The target is an AraC-type arabinose-binding/dimerisation domain-containing protein: MKLHQKLSYISLGRGGYVIYHDDQGEIKFDYEFGGGDCVAIIFVPEPNHWHKQTGRNESERLQILTFVAQQAIRDKAPGCRYEISDKFIELVNSH

The starting antibody Fv, with each chain numbered sequentially, is: VH: EVQLVESGGGLVQPGRSLRLSCAASGFTISSFDMHWVRQVPGKGLEWVSGILHHTNEIGYVKSVKGRFTISRDNAKNSLYLQMNSLRAEDTALYYCVKQGFFYRPSRNSSSWGQGTLVTVSS VL: DIQMTQSPSTLSASVGDRVTITCRASQSYMGYVAWYQQKPGKAPKFLIYKADFKYRGTPSRFSGSGDGTEFSLTISSLQPDDFATYYCLEYFNPPKTFGQGTKVEIK

Computed backbone of the complex, before any changes:
Amino acid sequence: MKLHQKLSYISLGRGGYVIYHDDQGEIKFDYEFGGGDCVAIIFVPEPNHWHKQTGRNESERLQILTFVAQQAIRDKAPGCRYEISDKFIELVNSH
Amino acid sequence: EVQLVESGGGLVQPGRSLRLSCAASGFTISSFDMHWVRQVPGKGLEWVSGILHHTNEIGYVKSVKGRFTISRDNAKNSLYLQMNSLRAEDTALYYCVKQGFFYRPSRNSSSWGQGTLVTVSS
Amino acid sequence: DIQMTQSPSTLSASVGDRVTITCRASQSYMGYVAWYQQKPGKAPKFLIYKADFKYRGTPSRFSGSGDGTEFSLTISSLQPDDFATYYCLEYFNPPKTFGQGTKVEIK
């Protein structure tokens, strides 16, 4: 379990950055607002580029992205579900 | 299915006004960024104005700022462009555009109308 | 405001050729660049978003690349259906800016 995990946000209109923080530093992810039932997309490094782009162990990728998705829902999109893939976190309306 | 139908174009004299309308169906316009884009026949595309759905921020290209006003009527699911003080340089085909940006066409596809022609001439 | 400078303005090529079209943005917005295809009398058609993501249905021969202020669209093996005008667009925030277009013509 990582101590002091949190998110901060920079809004630049249609999108911006979601910044993940923990004891090892920061990872900045681009995001855009979606449309229709897609509330937002967070762009993430693919597994094979994760270490090069973030400096973090590849084994941490899913753990970190799961925190990012869940916390972003709590902060900005309550009631949504999320989907994590090789390139995206999607926040989607449940119904 | 998603449709955008523009209307309100025509021939007008310089200095006059036109109001363009865009009737949207198959999606809720307040859930997407909406834009007007124009094209002089045989020339390139120029973004004119847009409304961002998440903040309701409105933008204009410099050449129309102060003369054109974009608006949206959510009850009628329609987008408008009020064009005042028209100039010859405003002559173009005007497209209504729903902005989409990823792989699920039914949810996030980009859509363009067929356009409405505005001709500003003496 | 961001300006997009697209080159070349016209490109003559044969079926089977590899072609590359470039755009330079006056400022970097983290690769929020899209590519459109337009044929005469038709509305533009979406191909690539966020510099290198293919829109669904975009043929595999199309690819986007770039970061910072320089972006490109590559067609790996030109097909007859690909003779068209191509536009780049910075789409992050208003005001949005199209490149002036690149007409790809048969040699």

All structures and binding effects here are predicted from computer models, not measured.

What follows from isoleucine in place of heavy Asp33, with phenylalanine in place of light Tyr91? The aspartate forms a salt bridge with target Arg14, and the tyrosine grazes target Arg14 and Glu32. The pair is predicted to impair binding, so the starting design remains the parent. No reliable pose emerges. Losing the salt bridge is a plausible cost, but neither edit is tested alone.

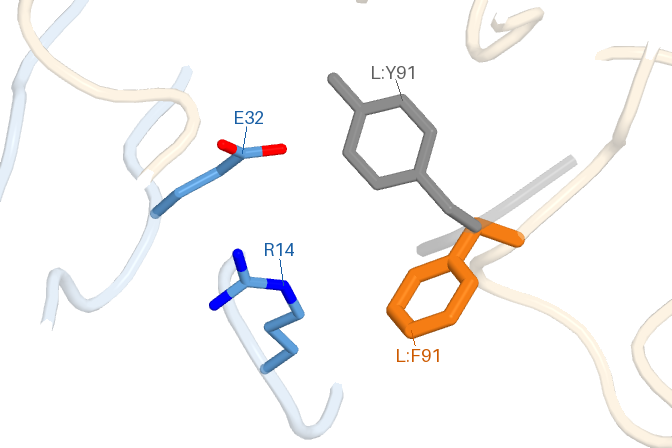
Phenylalanine in place of light Tyr91 is overlaid on the parent's pose, with the old side chain gray, the new one orange, and target Arg14 and Glu32 blue. Each close-up shows one of several predicted models, with close polar atoms joined by dashes; the text follows the consensus of the predictions, so the two can differ.

How does a variant fare with glutamate in place of heavy Asp33 and leucine in place of heavy Arg107? Asp33 pairs with target Arg14, and Arg107 with target Asp37 and Glu90. The combination is predicted to be neutral and is not kept. Glutamate preserves the bridge to Arg14, while leucine rests against target Gly36. Heavy Arg104 now pairs with Asp37 and heavy Tyr103 meets target Phe43, which may offset the lost bridges.

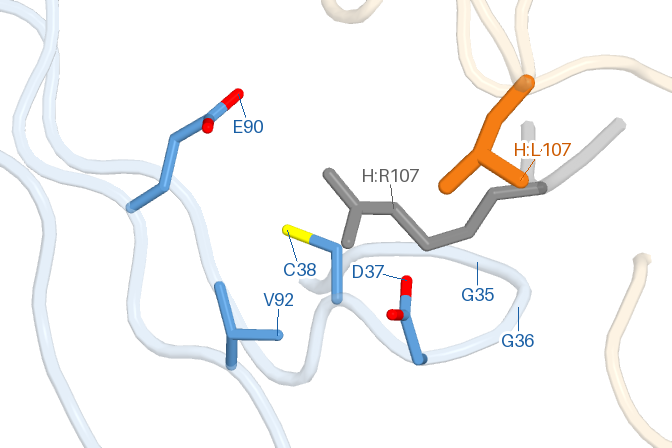
Leucine in place of heavy Arg107 is shown with target Gly36, Asp37 and Glu90.

What about serine in place of heavy Thr55, which has no consistent target contact? The edit is predicted to be harmless, and the parent stays. Serine also finds no steady partner, which probably explains the indifference, although some packing is lost elsewhere.

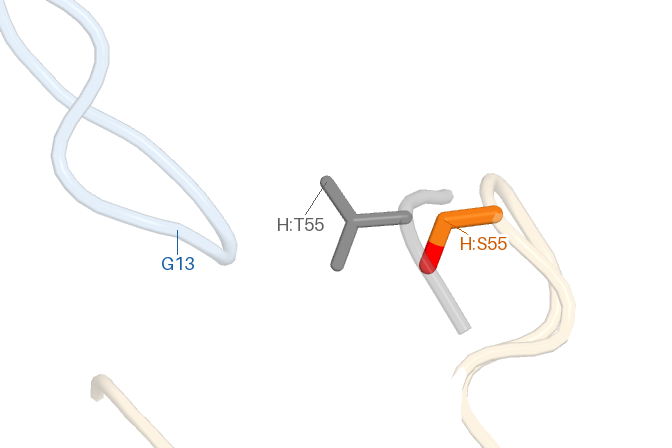
Serine in place of heavy Thr55 appears with target Gly13.

Heavy His54 lies against target Arg14 and Phe33, so what does lysine in its place do? Affinity is expected to stay about level, and the edit is set aside. The pose is too uncertain to show why.

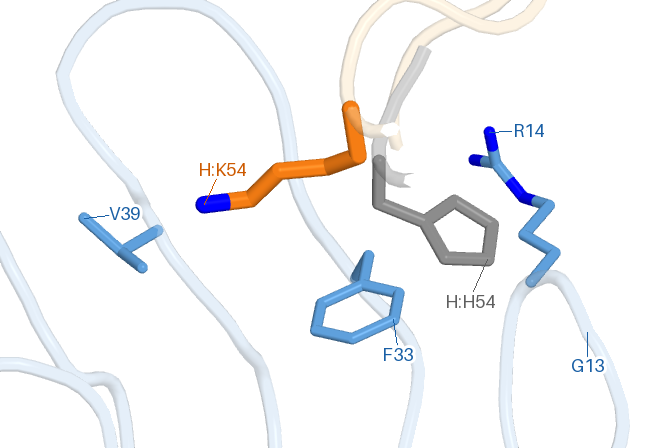
Lysine in place of heavy His54 is drawn with target Arg14, Phe33 and Val39.

What is the effect of aspartate in place of heavy Asn108, which only brushes target Gly35 and Cys38? It is predicted to be neutral, leaving the parent unchanged. The new side chain cannot be placed reliably, but so marginal a position may have little to lose.

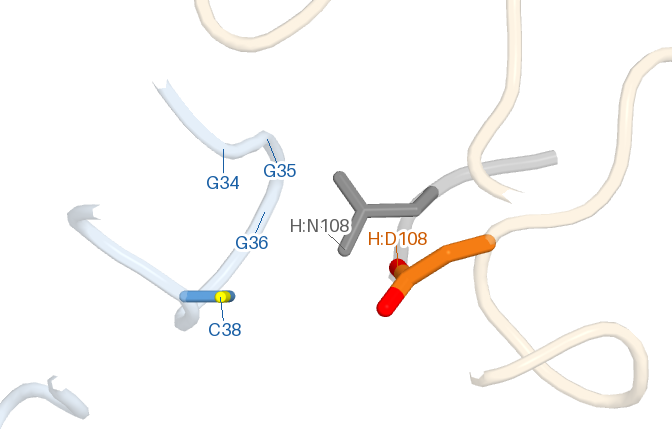
Aspartate in place of heavy Asn108 is shown with target Gly35 and Cys38.

How does valine do in place of heavy His54, the neighbor of target Arg14 and Phe33? It is predicted neither to improve nor to impair binding, and is not adopted. Valine touches only Phe33, while light Tyr49 gains contact with target Phe43. Histidine's contact with Arg14 therefore seems dispensable.

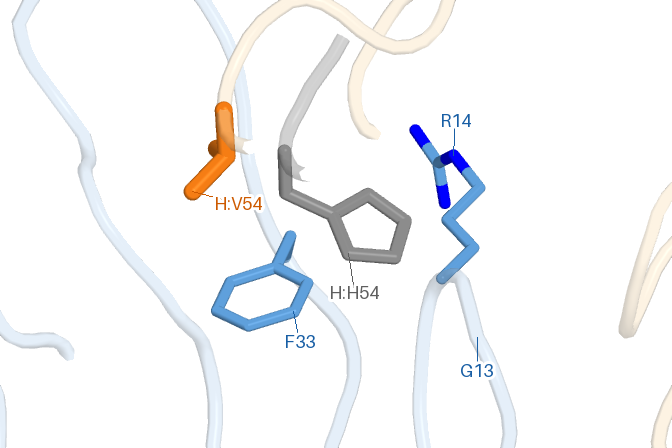
Valine in place of heavy His54 appears with target Arg14 and Phe33.

What happens with phenylalanine in place of light Tyr32, which hydrogen-bonds to the backbone of target Tyr31 and leans on target Glu32? The edit is predicted to be harmless, and the parent stands. The hydrogen bond goes with the hydroxyl, but the ring still meets Glu32, suggesting that packing suffices here.

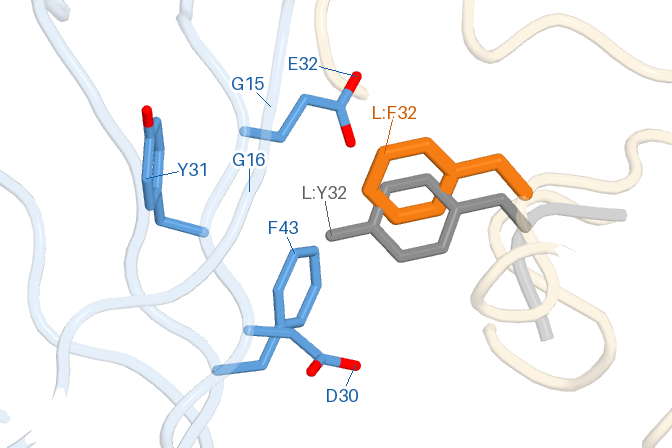
Phenylalanine in place of light Tyr32 is drawn with target Tyr31 and Glu32.

What comes of tyrosine in place of heavy His54, together with glycine in place of heavy Phe102? The histidine touches target Arg14 and Phe33, and the phenylalanine target Cys38 and Ile41. This variant is predicted to stabilize the complex and becomes the parent. Tyrosine lies against Phe33, while glycine only skims target Ile41 and Glu90. Heavy Phe101 gains a backbone-to-backbone hydrogen bond with target Gly35, and heavy Arg107 reaches target Val92. Glycine may let the loop settle closer, and tyrosine may suit its aromatic neighbor, but their contributions cannot be separated.

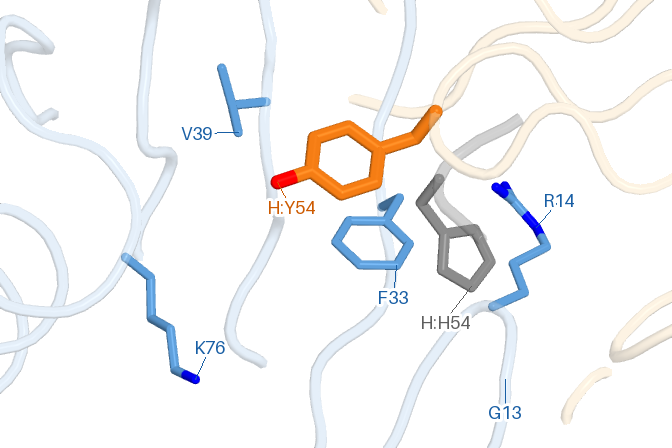
Tyrosine in place of heavy His54 is shown with target Arg14, Phe33 and Val39.

Heavy Phe32 covers target Gly35 and Gly36, so how does threonine serve in its place? It is predicted to be strongly deleterious and is dropped. The variant has no dependable pose. Glycines leave their backbone open to a flat ring, and a short, branched side chain probably cannot cover the same surface.

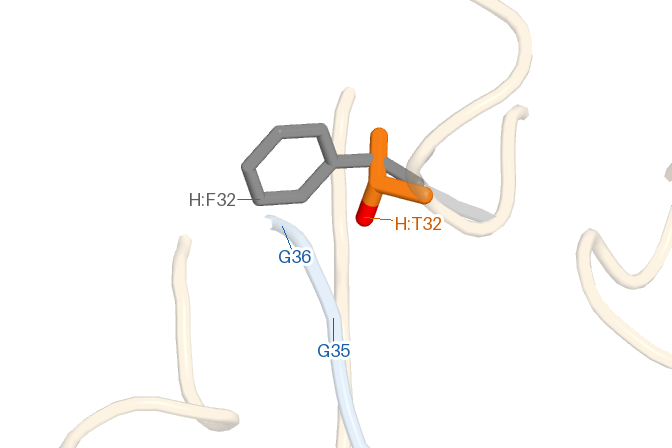
Threonine in place of heavy Phe32 is overlaid on the parent's pose, with target Gly35 and Gly36.

What does tyrosine do in place of light Phe53, which contacts target Phe43, Lys87 and Phe88? It is expected to enhance affinity and is carried forward. The ring keeps both phenylalanines but loses Lys87, and heavy His53 gains packing against target Gly34. A hydroxyl may suit the edge of this aromatic patch, though the contacts do not clearly explain the gain.

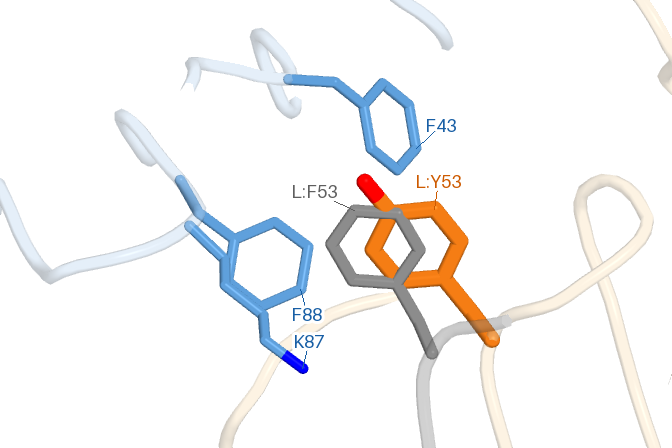
Tyrosine in place of light Phe53 appears with target Phe43, Lys87 and Phe88.

What about asparagine in place of heavy His53, which rests on target Gly34 and hydrogen-bonds to its backbone? The prediction is neutral, so histidine stays. Asparagine keeps the hydrogen bond without the packing, suggesting that an amide can do this position's main job.

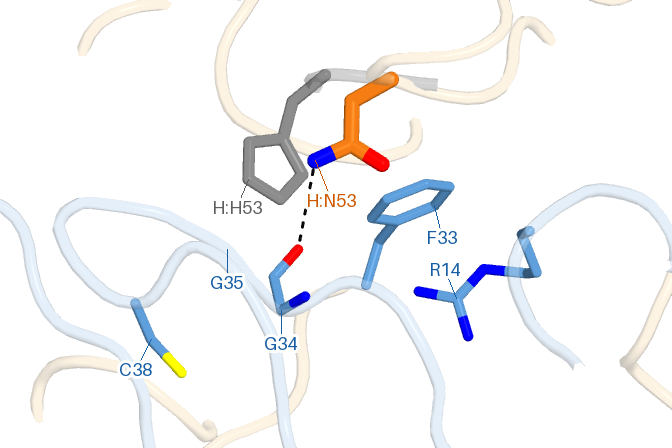
Asparagine in place of heavy His53 is drawn with target Phe33, Gly34 and Gly35.

How does leucine fare in place of light Phe92, which spans target Leu12, Arg14 and Gly15? The edit is predicted to be beneficial and joins the parent. Leucine touches only Arg14, while light Tyr53 regains target Lys87. A smaller side chain may fit this target loop more comfortably, but the contacts offer no firm explanation.

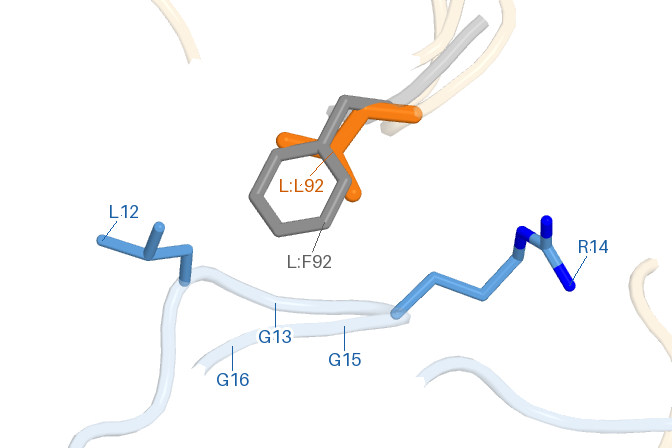
Leucine in place of light Phe92 is shown with target Leu12, Arg14 and Gly15.

What results from proline in place of heavy Arg104 and phenylalanine in place of heavy Arg107? Both arginines now form salt bridges with target Glu83. Arg107 also pairs with target Asp37 and Glu90, touches target Gly35, Cys38 and Val92, and sits near the like charge of target Arg81. The variant is predicted to destabilize the complex greatly and is discarded. Its pose is uncertain, but removing both positive charges from an acidic patch is a likely cause, and proline may also distort the loop.

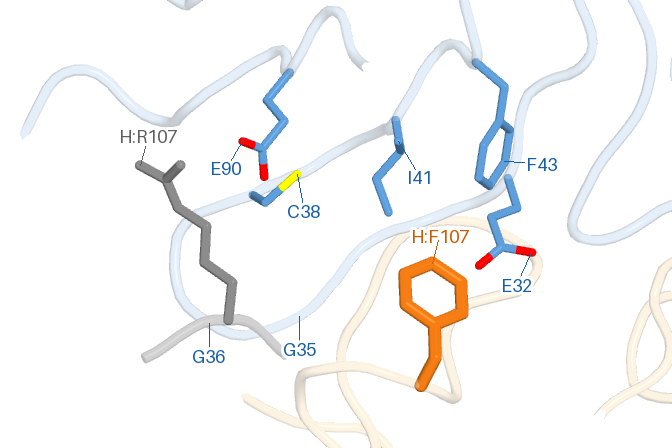
Phenylalanine in place of heavy Arg107 is overlaid on the parent's pose, with target Gly35, Cys38 and Glu90.

What happens with serine in place of heavy Arg107 and phenylalanine in place of light Leu92? The arginine bridges to target Asp37, Glu83 and Glu90, and the leucine touches target Arg14. Together the edits are expected to reduce affinity sharply, and neither is kept. Serine hydrogen-bonds to the backbone of target Gly35 and Cys38, and phenylalanine recovers its earlier contacts. Heavy Arg104 approaches target Arg81, a like charge, and light Tyr91 loses a hydrogen bond to target Glu32. The missing salt bridges probably matter, though undoing the favorable leucine edit may contribute too.

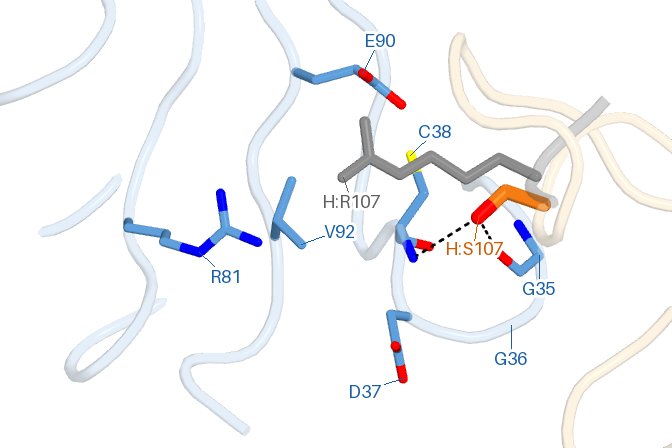
Serine in place of heavy Arg107 appears with target Gly35, Asp37, Cys38 and Glu90.

What is the effect of leucine in place of heavy Phe101, with arginine in place of light Lys50? The phenylalanine lies on target Arg14 and shares a backbone hydrogen bond with target Gly35, while the lysine touches target Phe43 and pairs with target Asp30. The variant is predicted to be very harmful, so the parent stays. Arginine preserves lysine's contacts, but leucine shifts to target Gly34, Cys38 and Ile41, losing Arg14 and the hydrogen bond. That makes leucine the likelier cause, although neither edit is isolated.

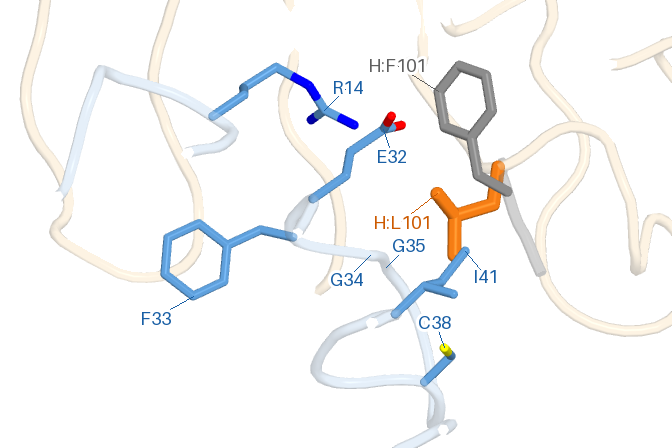
Leucine in place of heavy Phe101 is drawn with target Arg14, Gly34, Gly35, Cys38 and Ile41.

The best design carries heavy Tyr54 and Gly102 with light Tyr53 and Leu92. It is predicted to bind far better than the starting design, with moderate confidence in its modelled interface. Its sequence is: VH: EVQLVESGGGLVQPGRSLRLSCAASGFTISSFDMHWVRQVPGKGLEWVSGILHYTNEIGYVKSVKGRFTISRDNAKNSLYLQMNSLRAEDTALYYCVKQGFGYRPSRNSSSWGQGTLVTVSS VL: DIQMTQSPSTLSASVGDRVTITCRASQSYMGYVAWYQQKPGKAPKFLIYKADYKYRGTPSRFSGSGDGTEFSLTISSLQPDDFATYYCLEYLNPPKTFGQGTKVEIK

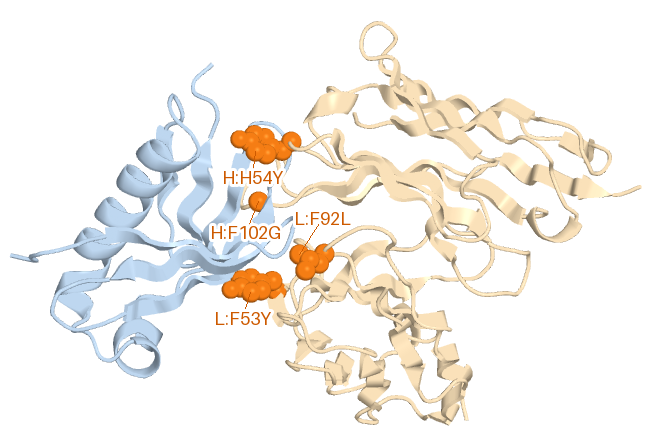
The final complex shows the target in pale blue, the binder in pale orange, and the side chains that differ from the start as orange spheres.

Against this target, the predictions favor aromatic rings at heavy 32, over target Gly35 and Gly36, and at heavy 101, against target Arg14. They also favor arginines at heavy 104 and 107, facing the acidic patch of target Asp37, Glu83 and Glu90. Tyrosine is preferred at light 53, beside target Phe43 and Phe88, as are leucine at light 92 and the pairing of heavy Tyr54 with Gly102. Heavy 53 accepts either histidine or asparagine as a hydrogen-bond partner, and light 32 can spare its hydroxyl.

The predictions argue against a small side chain at heavy 32. On the weaker evidence of paired edits, they also disfavor losing the acid at heavy 33, the ring at heavy 101, or the charge at heavy 107 once it engages the whole acidic patch.